The site on FAD synthase from Methanothrix thermoacetophila poses a problem of mixed chemistry. Greasy side chains from a helix and neighbouring strands lie among charged ones, so a binder must cover the former without leaving the latter buried and unpartnered. Our binder is a nanobody, numbered sequentially along its chain. All structures and outcomes here come from computation, with nothing measured at the bench.

Target: MRGTMTRVMATGTFDILHPGHLLYLERSRALGDELVVVVARDINVKHKPRPVVPEDQRLRMVSALKMVDMAVLGSVTDIFEPVRALRPDIITLGYDQYMDENWLEGELRKRGLMARVVRISEREPCELCSSRQIVEKILKERC

Starting nanobody: QVQLQESGGGLVQPGGSLRLSCAASGTTIGLNFMGWYRQAPGKERELVASIIKSGSTKYAESVEGRFTISRDNVKNTLYLQMNSLKPEDTAMYYCRDFRSESWGQGTQVTVSS

Backbone model:
């Protein structure tokens, strides 16, 4: 007998890990039976400051998280390559990710990809729940 | 350095079977996201089958039910069992390790009467 397994794909930079990342990944994992995570390449992070942590280290840290079944680096040239390779049923976006859900679903359908896009709207209530806040505190206290 | 060596291709009649192998070094197949791609003349490479660390697999619709991806972690080798082969399966077949940008050299599969 074959059961249907729901694969969820989460995406992000995951620079300096914080509880906001864990909430996003936990809620993503809860949508299905396995969670795969695409970690952004350093060169592809163009609309915000470069990550503090290099991509291979970010990948290794995310791969070790309890709720993550597999992590991979994104494609340098084709942001949809991981979707074709992993064939997720659901792709999640974090509450503050810029990409529009409807636009992304449209682009997937143009390429024959049937994943549903879901935004995780919940936010972790914590003092240091962004990479920016952590960096700013370090700069104030250690520089 | 990741090195991937495909083998097991050949000429086969429609309805026949082949098993492709991919011997790997510089990577551990059982810990990584691995897959098989194929490229027919004049076409782009397409994903045929993939397997993640947990052993969960995905297949292209065109091969589902006919092809099976598997691995032997002791031999560090990835396999593709191809049954009920059709002329449209004719292509160069490639092994891939998705954690790096590594590809193998490929092995030719030709299905003709």
């Amino acid at each position: 007998m074959r059961g249907t397994m729901t694969r969820v794909m989460a995406t992000g930079t995951f620079d300096i890990l914080h509880p906001g990342h864990l909430l996003y990944l936990e809620r993503s994992r809860a949508l299905g039976d396995e969670l795969v995570v695409v970690v952004a390449r350093d060169i592809n992070v163009k609309h915000k400051p470069r990550p503090v942590v290099p991509e291979d280290q970010r990948l290794r840290m995310v791969s070790a998280l309890k709720m993550v079944d597999m992590a991979v680096l994104g494609s340098v040239t084709d942001i949809f390559e991981p979707v074709r390779a992993l064939r997720p049923d659901i792709i999640t976006l974090g509450y503050d990710q810029y990409m529009d859900e409807n636009w992304l679903e449209g682009e997937l359908r143009k390429r024959g990809l049937m994943a549903r896009v879901v935004r995780i709207s919940e936010r972790e209530p914590c003092e240091l729940c962004s990479s920016r806040q952590i960096v700013e505190k370090i700069l104030k206290e250690r520089c | 350095q990741v090195q991937l060596q495909e083998s097991g291709g050949g000429l086969v009649q429609p309805g026949g079977s082949l098993r492709l192998s991919c011997a790997a070094s510089g990577t551990t197949i059982g810990l990584n996201f691995m897959g098989w791609y194929r490229q027919a003349p004049g076409k782009e490479r397409e994903l045929v089958a993939s397997i993640i660390k947990s052993g969960s697999t995905k297949y292209a619709e065109s091969v589902e039910g006919r092809f099976t991806i598997s691995r032997d972690n002791v031999k560090n080798t990835l396999y593709l069992q191809m049954n009920s082969l059709k002329p449209e399966d004719t292509a160069m077949y490639y092994c891939r390790d998705f954690r790096s940008e590594s590809w193998g050299q490929g092995t030719q599969v030709t299905v003709s009467s």

Each candidate makes a few swaps in the running best, initially the starting nanobody. Swapped positions always belong to the binder.

## Candidate 1

We swap K to M at position 53 in CDR2, and R to I at position 99 in CDR3. K53 grazes the target's D69 and M70, while R99 has no steady partner. This pair is predicted to bind more tightly and becomes the running best.

M53 grazes the same residues, I99 brushes the target's V72, and the binder's R96 loses its salt bridge to E81. These contacts do not explain the gain.

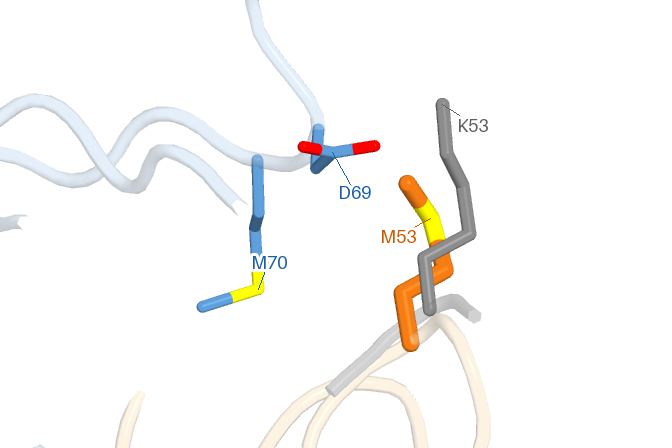
K to M at position 53 beside target D69 and M70, with the old side chain gray, the new one orange and target residues blue. These views use one predicted model apiece and draw its polar contacts as dashes; the discussion ignores those that don't recur across predictions.

## Candidate 2

The swaps are F to L at position 33, I to V at 52, and S to A at 56. In CDR1, F33 covers the target's M70, V72, A85 and L86. I52 rests against R7 and M70, and S56 hydrogen-bonds to R7 and E34. What they do is sharply reduce predicted binding, so none is kept.

No reliable pose emerges. Trimming three contacting side chains at once may remove too much.

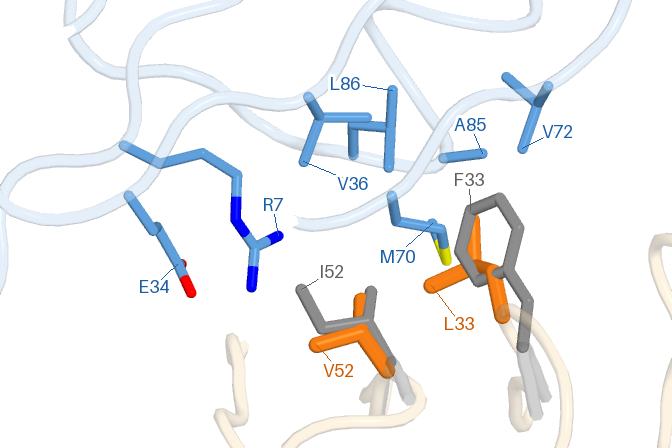
The swaps at 33 and 52, overlaid on the earlier pose near target R7, M70 and L86.

## Candidate 3

Next come F to Q at position 33, I to T at 52, S to Y at 54, and F to Y at 98. F33 and I52 share the target's M70, S54 skims E34, and F98 lies against A85. Given these swaps, the model expects greatly diminished binding, and the running best stays.

The complex cannot be placed with confidence. Polar groups at 33 and 52 plausibly suit the greasy patch poorly, though no swap is isolated.

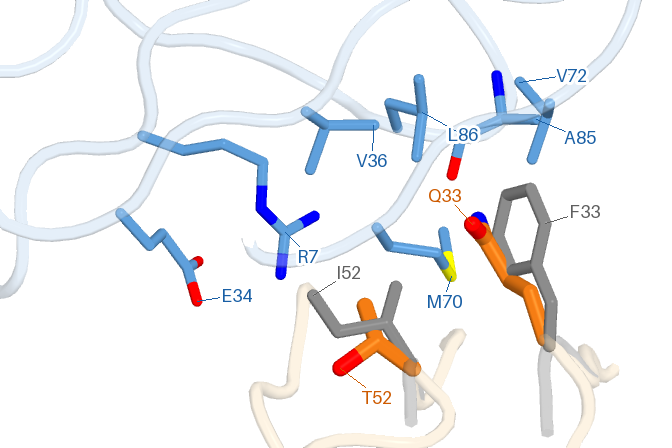
The swaps at 33 and 52, overlaid on the earlier pose near target M70, V72 and A85.

## Candidate 4

We swap S to D at position 56 and T to S at 57. S56 hydrogen-bonds to the target's R7 and E34, and T57 just reaches R7. When these enter the running best, predicted binding declines steeply, and they are dropped.

There is no dependable pose to inspect, but aspartate at 56 may be repelled by E34.

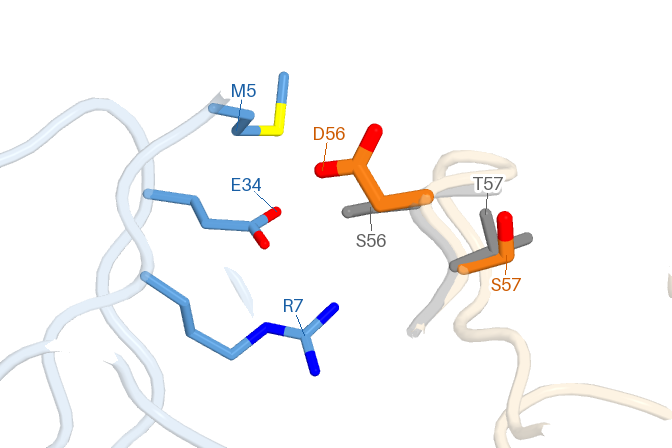
The swaps at 56 and 57, overlaid on the earlier pose near target M5, R7 and E34.

## Candidate 5

The swaps are F to L at position 33 and I to L at 52. F33 spans the target's hydrophobic patch, and I52 meets R7 and M70. This candidate is predicted to bind far more loosely and is set aside.

Its placement is uncertain. Both swaps preserve hydrophobicity, so altered shape is a possible cause.

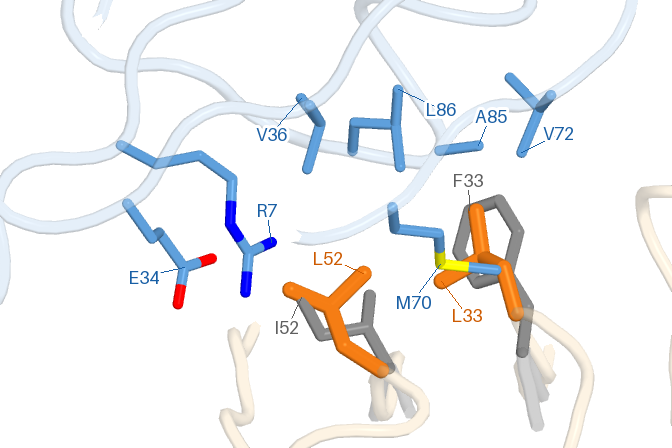
Leucine swaps at 33 and 52 near target R7, M70 and L86.

## Candidate 6

We swap F to L at position 33, R to H at 96, and F to Y at 98. F33 covers the patch, R96 now has no steady partner, and F98 touches the target's A85. Their effect is to boost predicted binding, and all three carry forward.

L33 keeps A85 and L86, and H96 brushes E81. Y98 reaches V72, P82 and A85 and hydrogen-bonds to the backbone of L73. The binder's L47 gains contact with R87, while its K58 loses a hydrogen bond to that residue's backbone. Tyrosine may anchor CDR3 and cover surface that the smaller leucine vacates, though credit belongs to the set.

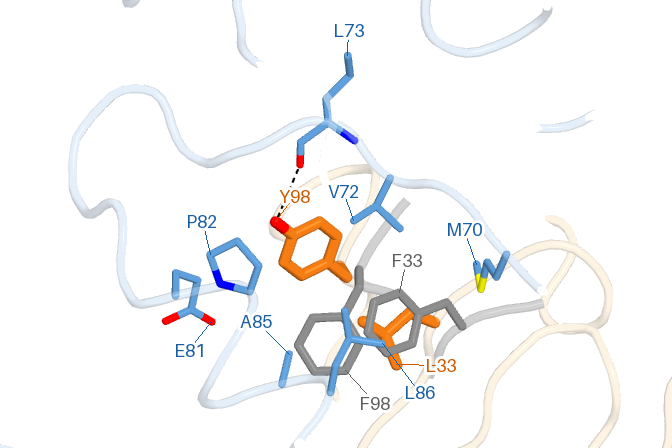
The swaps at 33 and 98 among target V72, L73, P82, A85 and L86.

## Candidate 7

The swaps are G to S at position 30 and M to S at 53. G30 has no lasting contact, and M53 skims the target's D69 and M70. The model expects improved binding, making this the running best.

S30 stays clear of the target, while S53 settles against M70. A small side chain may let CDR2 sit closer, although an indirect effect of S30 is also possible.

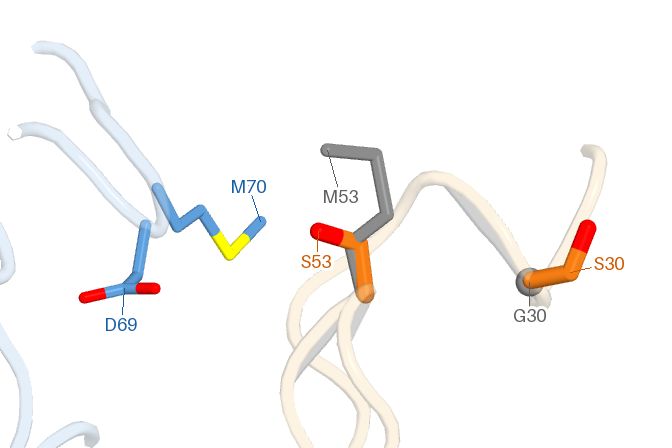
The serine swaps at 30 and 53, with target D69 and M70.

## Candidate 8

We swap N to L at position 32 and Y to I at 98. N32 grazes the target's M70, while Y98 touches V72, P82 and A85 and bonds to the L73 backbone. With these introduced, predicted binding falls sharply, and neither is kept.

No trustworthy pose results. Isoleucine lacks both the ring and the hydroxyl of tyrosine, a likely cost, but L32 may contribute.

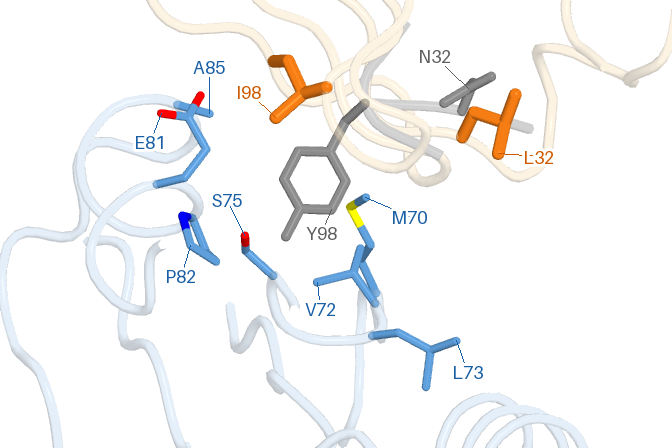
The swaps at 32 and 98, with target M70, V72, L73 and A85.

## Candidate 9

The swaps are I to V at position 52 and S to N at 56. I52 leans on the target's R7 and M70, and S56 hydrogen-bonds to R7 and E34. This version is predicted to bind more loosely, so the running best stands.

V52 retains only M70. N56 lies against M5 and E34 and hydrogen-bonds only to E34. Both positions let go of R7, which probably accounts for the loss.

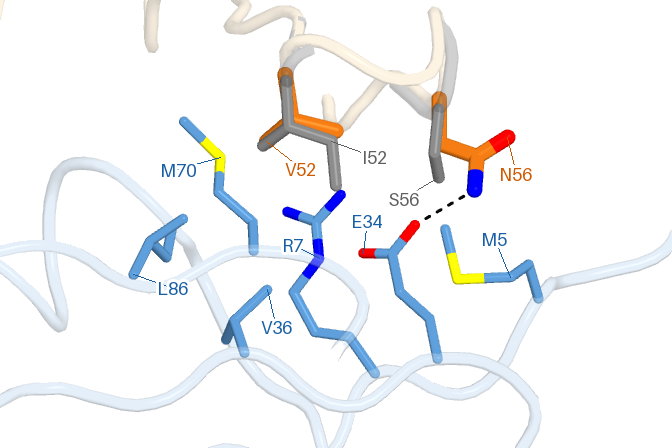
The swaps at 52 and 56 near target M5, R7, E34 and M70.

## Candidate 10

We swap L to F at position 33 and S to R at 53. L33 contacts the target's M70, A85 and L86, and S53 sits against M70. What this does is greatly reduce predicted binding, and the pair is discarded.

F33 touches the same residues, while R53 only brushes S63, V68, D69 and M70. Elsewhere, the binder's K58 regains its bond to the R87 backbone and I99 meets M70. However, its S50 and Y98 lose their hydrogen bonds to the backbones of A85 and L73, and Y98 leaves P82. The added bulk seems to shift the binder off these anchors.

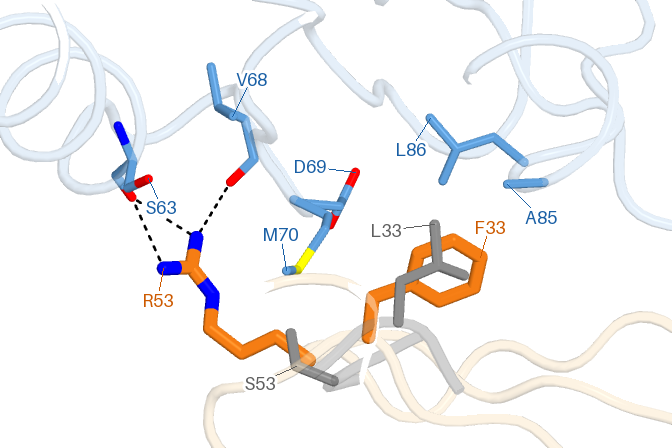
The swaps at 33 and 53 near target D69, M70, A85 and L86.

## Candidate 11

The swaps are N to Q at position 32 and S to F at 50. N32 skims the target's M70, and S50 hydrogen-bonds to the backbone of A85. Given this pair, the model expects much weaker binding, and we keep the running best.

The pose is unresolved. Phenylalanine cannot make serine's side-chain hydrogen bond and may crowd the target's helix.

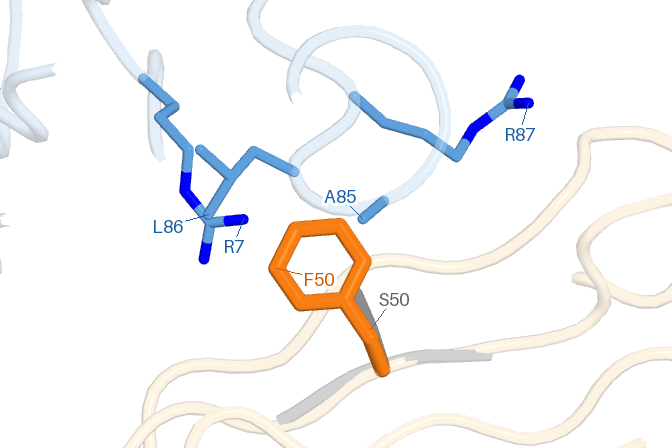
S to F at position 50, overlaid on the earlier pose near target A85, L86 and R87.

## Candidate 12

We swap L to D at position 31, I to L at 52, I to R at 99, and E to D at 101. L31 grazes the target's M70, I52 meets R7 and M70, and the other two have no steady partners. When these go in, predicted binding improves, and all four carry forward.

The contacts are essentially unchanged and leave the gain unexplained. Notice that L33 and L52, unfavourable together in candidate 5, now coexist. Their effect evidently depends on the surrounding sequence.

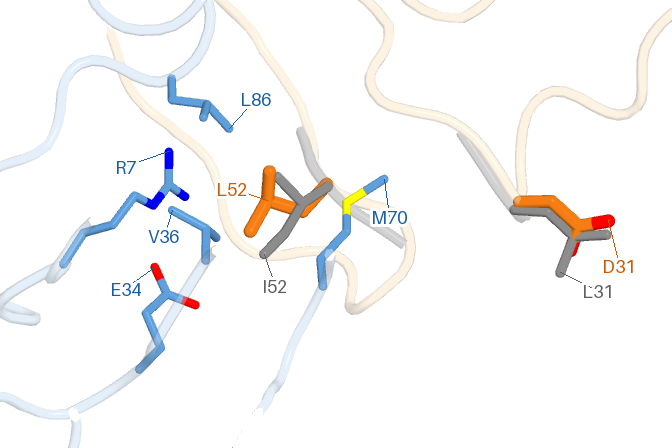
The swaps at 31 and 52 near target R7, V36 and M70.

## Candidate 13

The swaps are L to N at position 33 and Y to F at 98. L33 covers the target's M70, A85 and L86, while Y98 touches V72 and A85 and bonds to the L73 backbone. This candidate is predicted to bind far more loosely and is not kept.

No convincing pose forms. Asparagine puts an amide against greasy surface and phenylalanine removes the bonding hydroxyl, so either could be responsible.

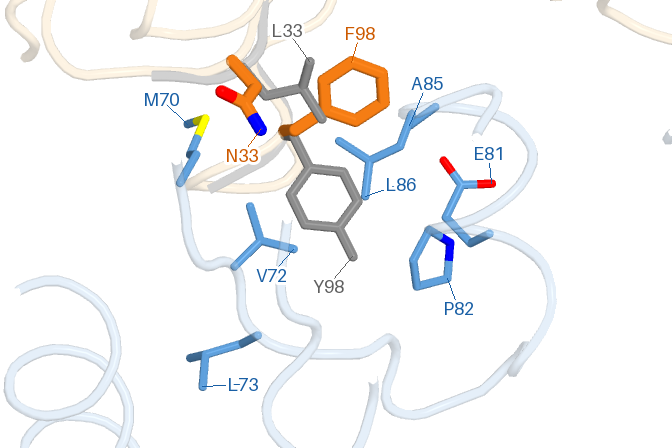
The swaps at 33 and 98, overlaid on the earlier pose near target M70, L73 and A85.

## Candidate 14

We swap L to Y at position 33 and R to K at 99. L33 sits against the target's M70, A85 and L86, and R99 has no steady contact. The effect is to cut predicted binding heavily, leaving the running best in place.

The model cannot settle on a pose. Since the swap at 99 is conservative, tyrosine's bulk and hydroxyl in the hydrophobic patch are the likelier cause.

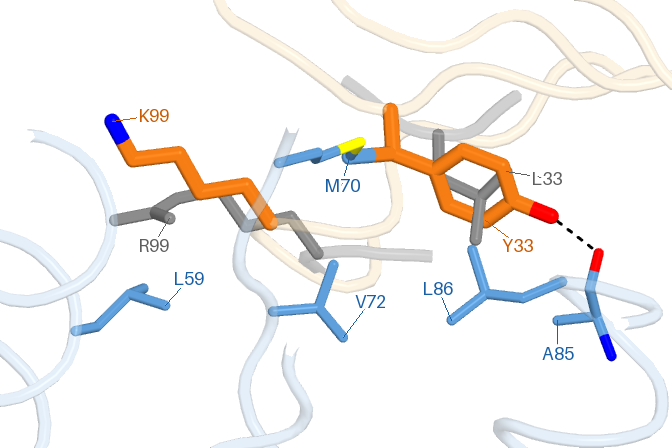
The swaps at 33 and 99, with target M70, V72, A85 and L86.

## Candidate 15

The swaps are S to G at position 56 and Y to G at 59. S56 hydrogen-bonds to the target's R7 and E34, while Y59 has no lasting partner. The model expects roughly unaltered binding, so the running best stays.

G56 merely brushes R7 and E34, but the binder's L52 gains V36 and its K58 bonds to the backbone of M5. These gains may offset serine's lost hydrogen bonds.

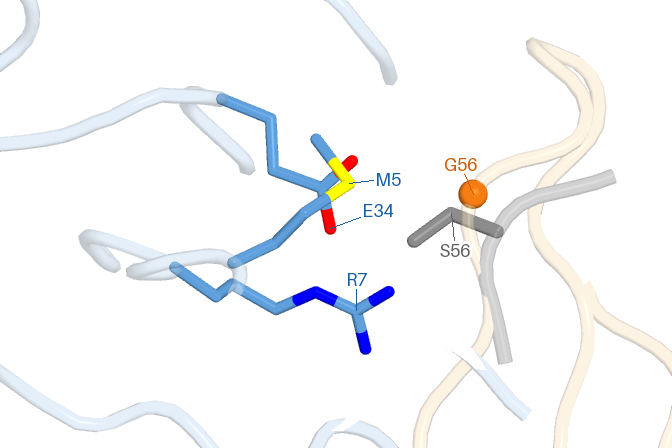
S to G at position 56 near target M5, R7 and E34.

## Candidate 16

We swap L to M at position 33, S to L at 53, S to A at 56, and Y to N at 98. L33 and S53 share the target's M70, S56 bonds to R7 and E34, and Y98 contacts V72, A85 and the L73 backbone. With these introduced, predicted binding declines sharply, and none is retained.

No credible pose remains. Losing the tyrosine ring is a plausible cause, but four simultaneous swaps prevent assigning blame.

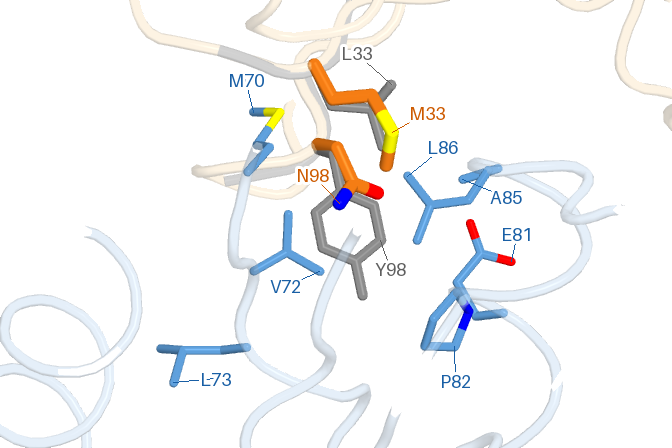
The swaps at 33 and 98, overlaid on the earlier pose near target M70, V72 and L73.

## What the target wants

The overall best is candidate 12, with a confidently modelled interface and predicted binding far better than the start.

Final nanobody: QVQLQESGGGLVQPGGSLRLSCAASGTTISDNLMGWYRQAPGKERELVASILSSGSTKYAESVEGRFTISRDNVKNTLYLQMNSLKPEDTAMYYCHDYRSDSWGQGTQVTVSS

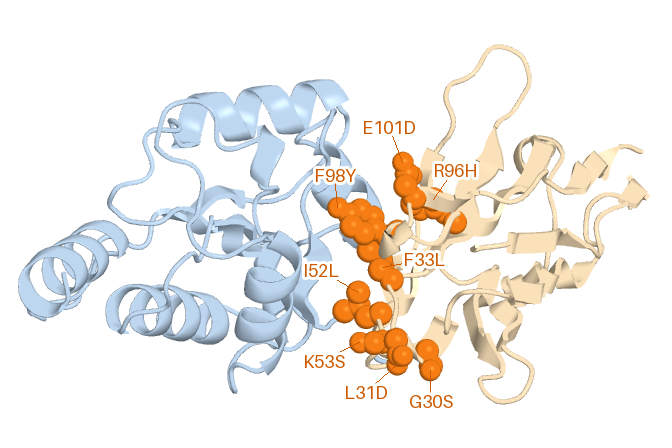
The final complex, with the target pale blue, the binder pale orange and side chains that differ from the start as orange spheres.

The predictions favor a hydrophobic centre bordered by hydrogen bonds to the target's backbone. Binder position 33 suits leucine against M70, A85 and L86, and 52 suits leucine or isoleucine against R7 and M70. Tyrosine at 98 covers V72 and A85 and bonds to L73. Serine fits at 50, bonding to A85, and at 53, beside M70.

At the rim, the binder's K58 lies along R7 and R87 and forms a salt bridge with D89, and its L47 meets R87, though neither is varied. S56 bonds to R7 and E34, but glycine is tolerated there in one candidate.

The predictions disfavor candidates with polar residues at 33, valine or threonine at 52, bulk at 50, arginine or leucine at 53, aspartate at 56, or a replacement for Y98 once it is in place. Every candidate combines swaps, so these preferences remain inferences that may shift with context.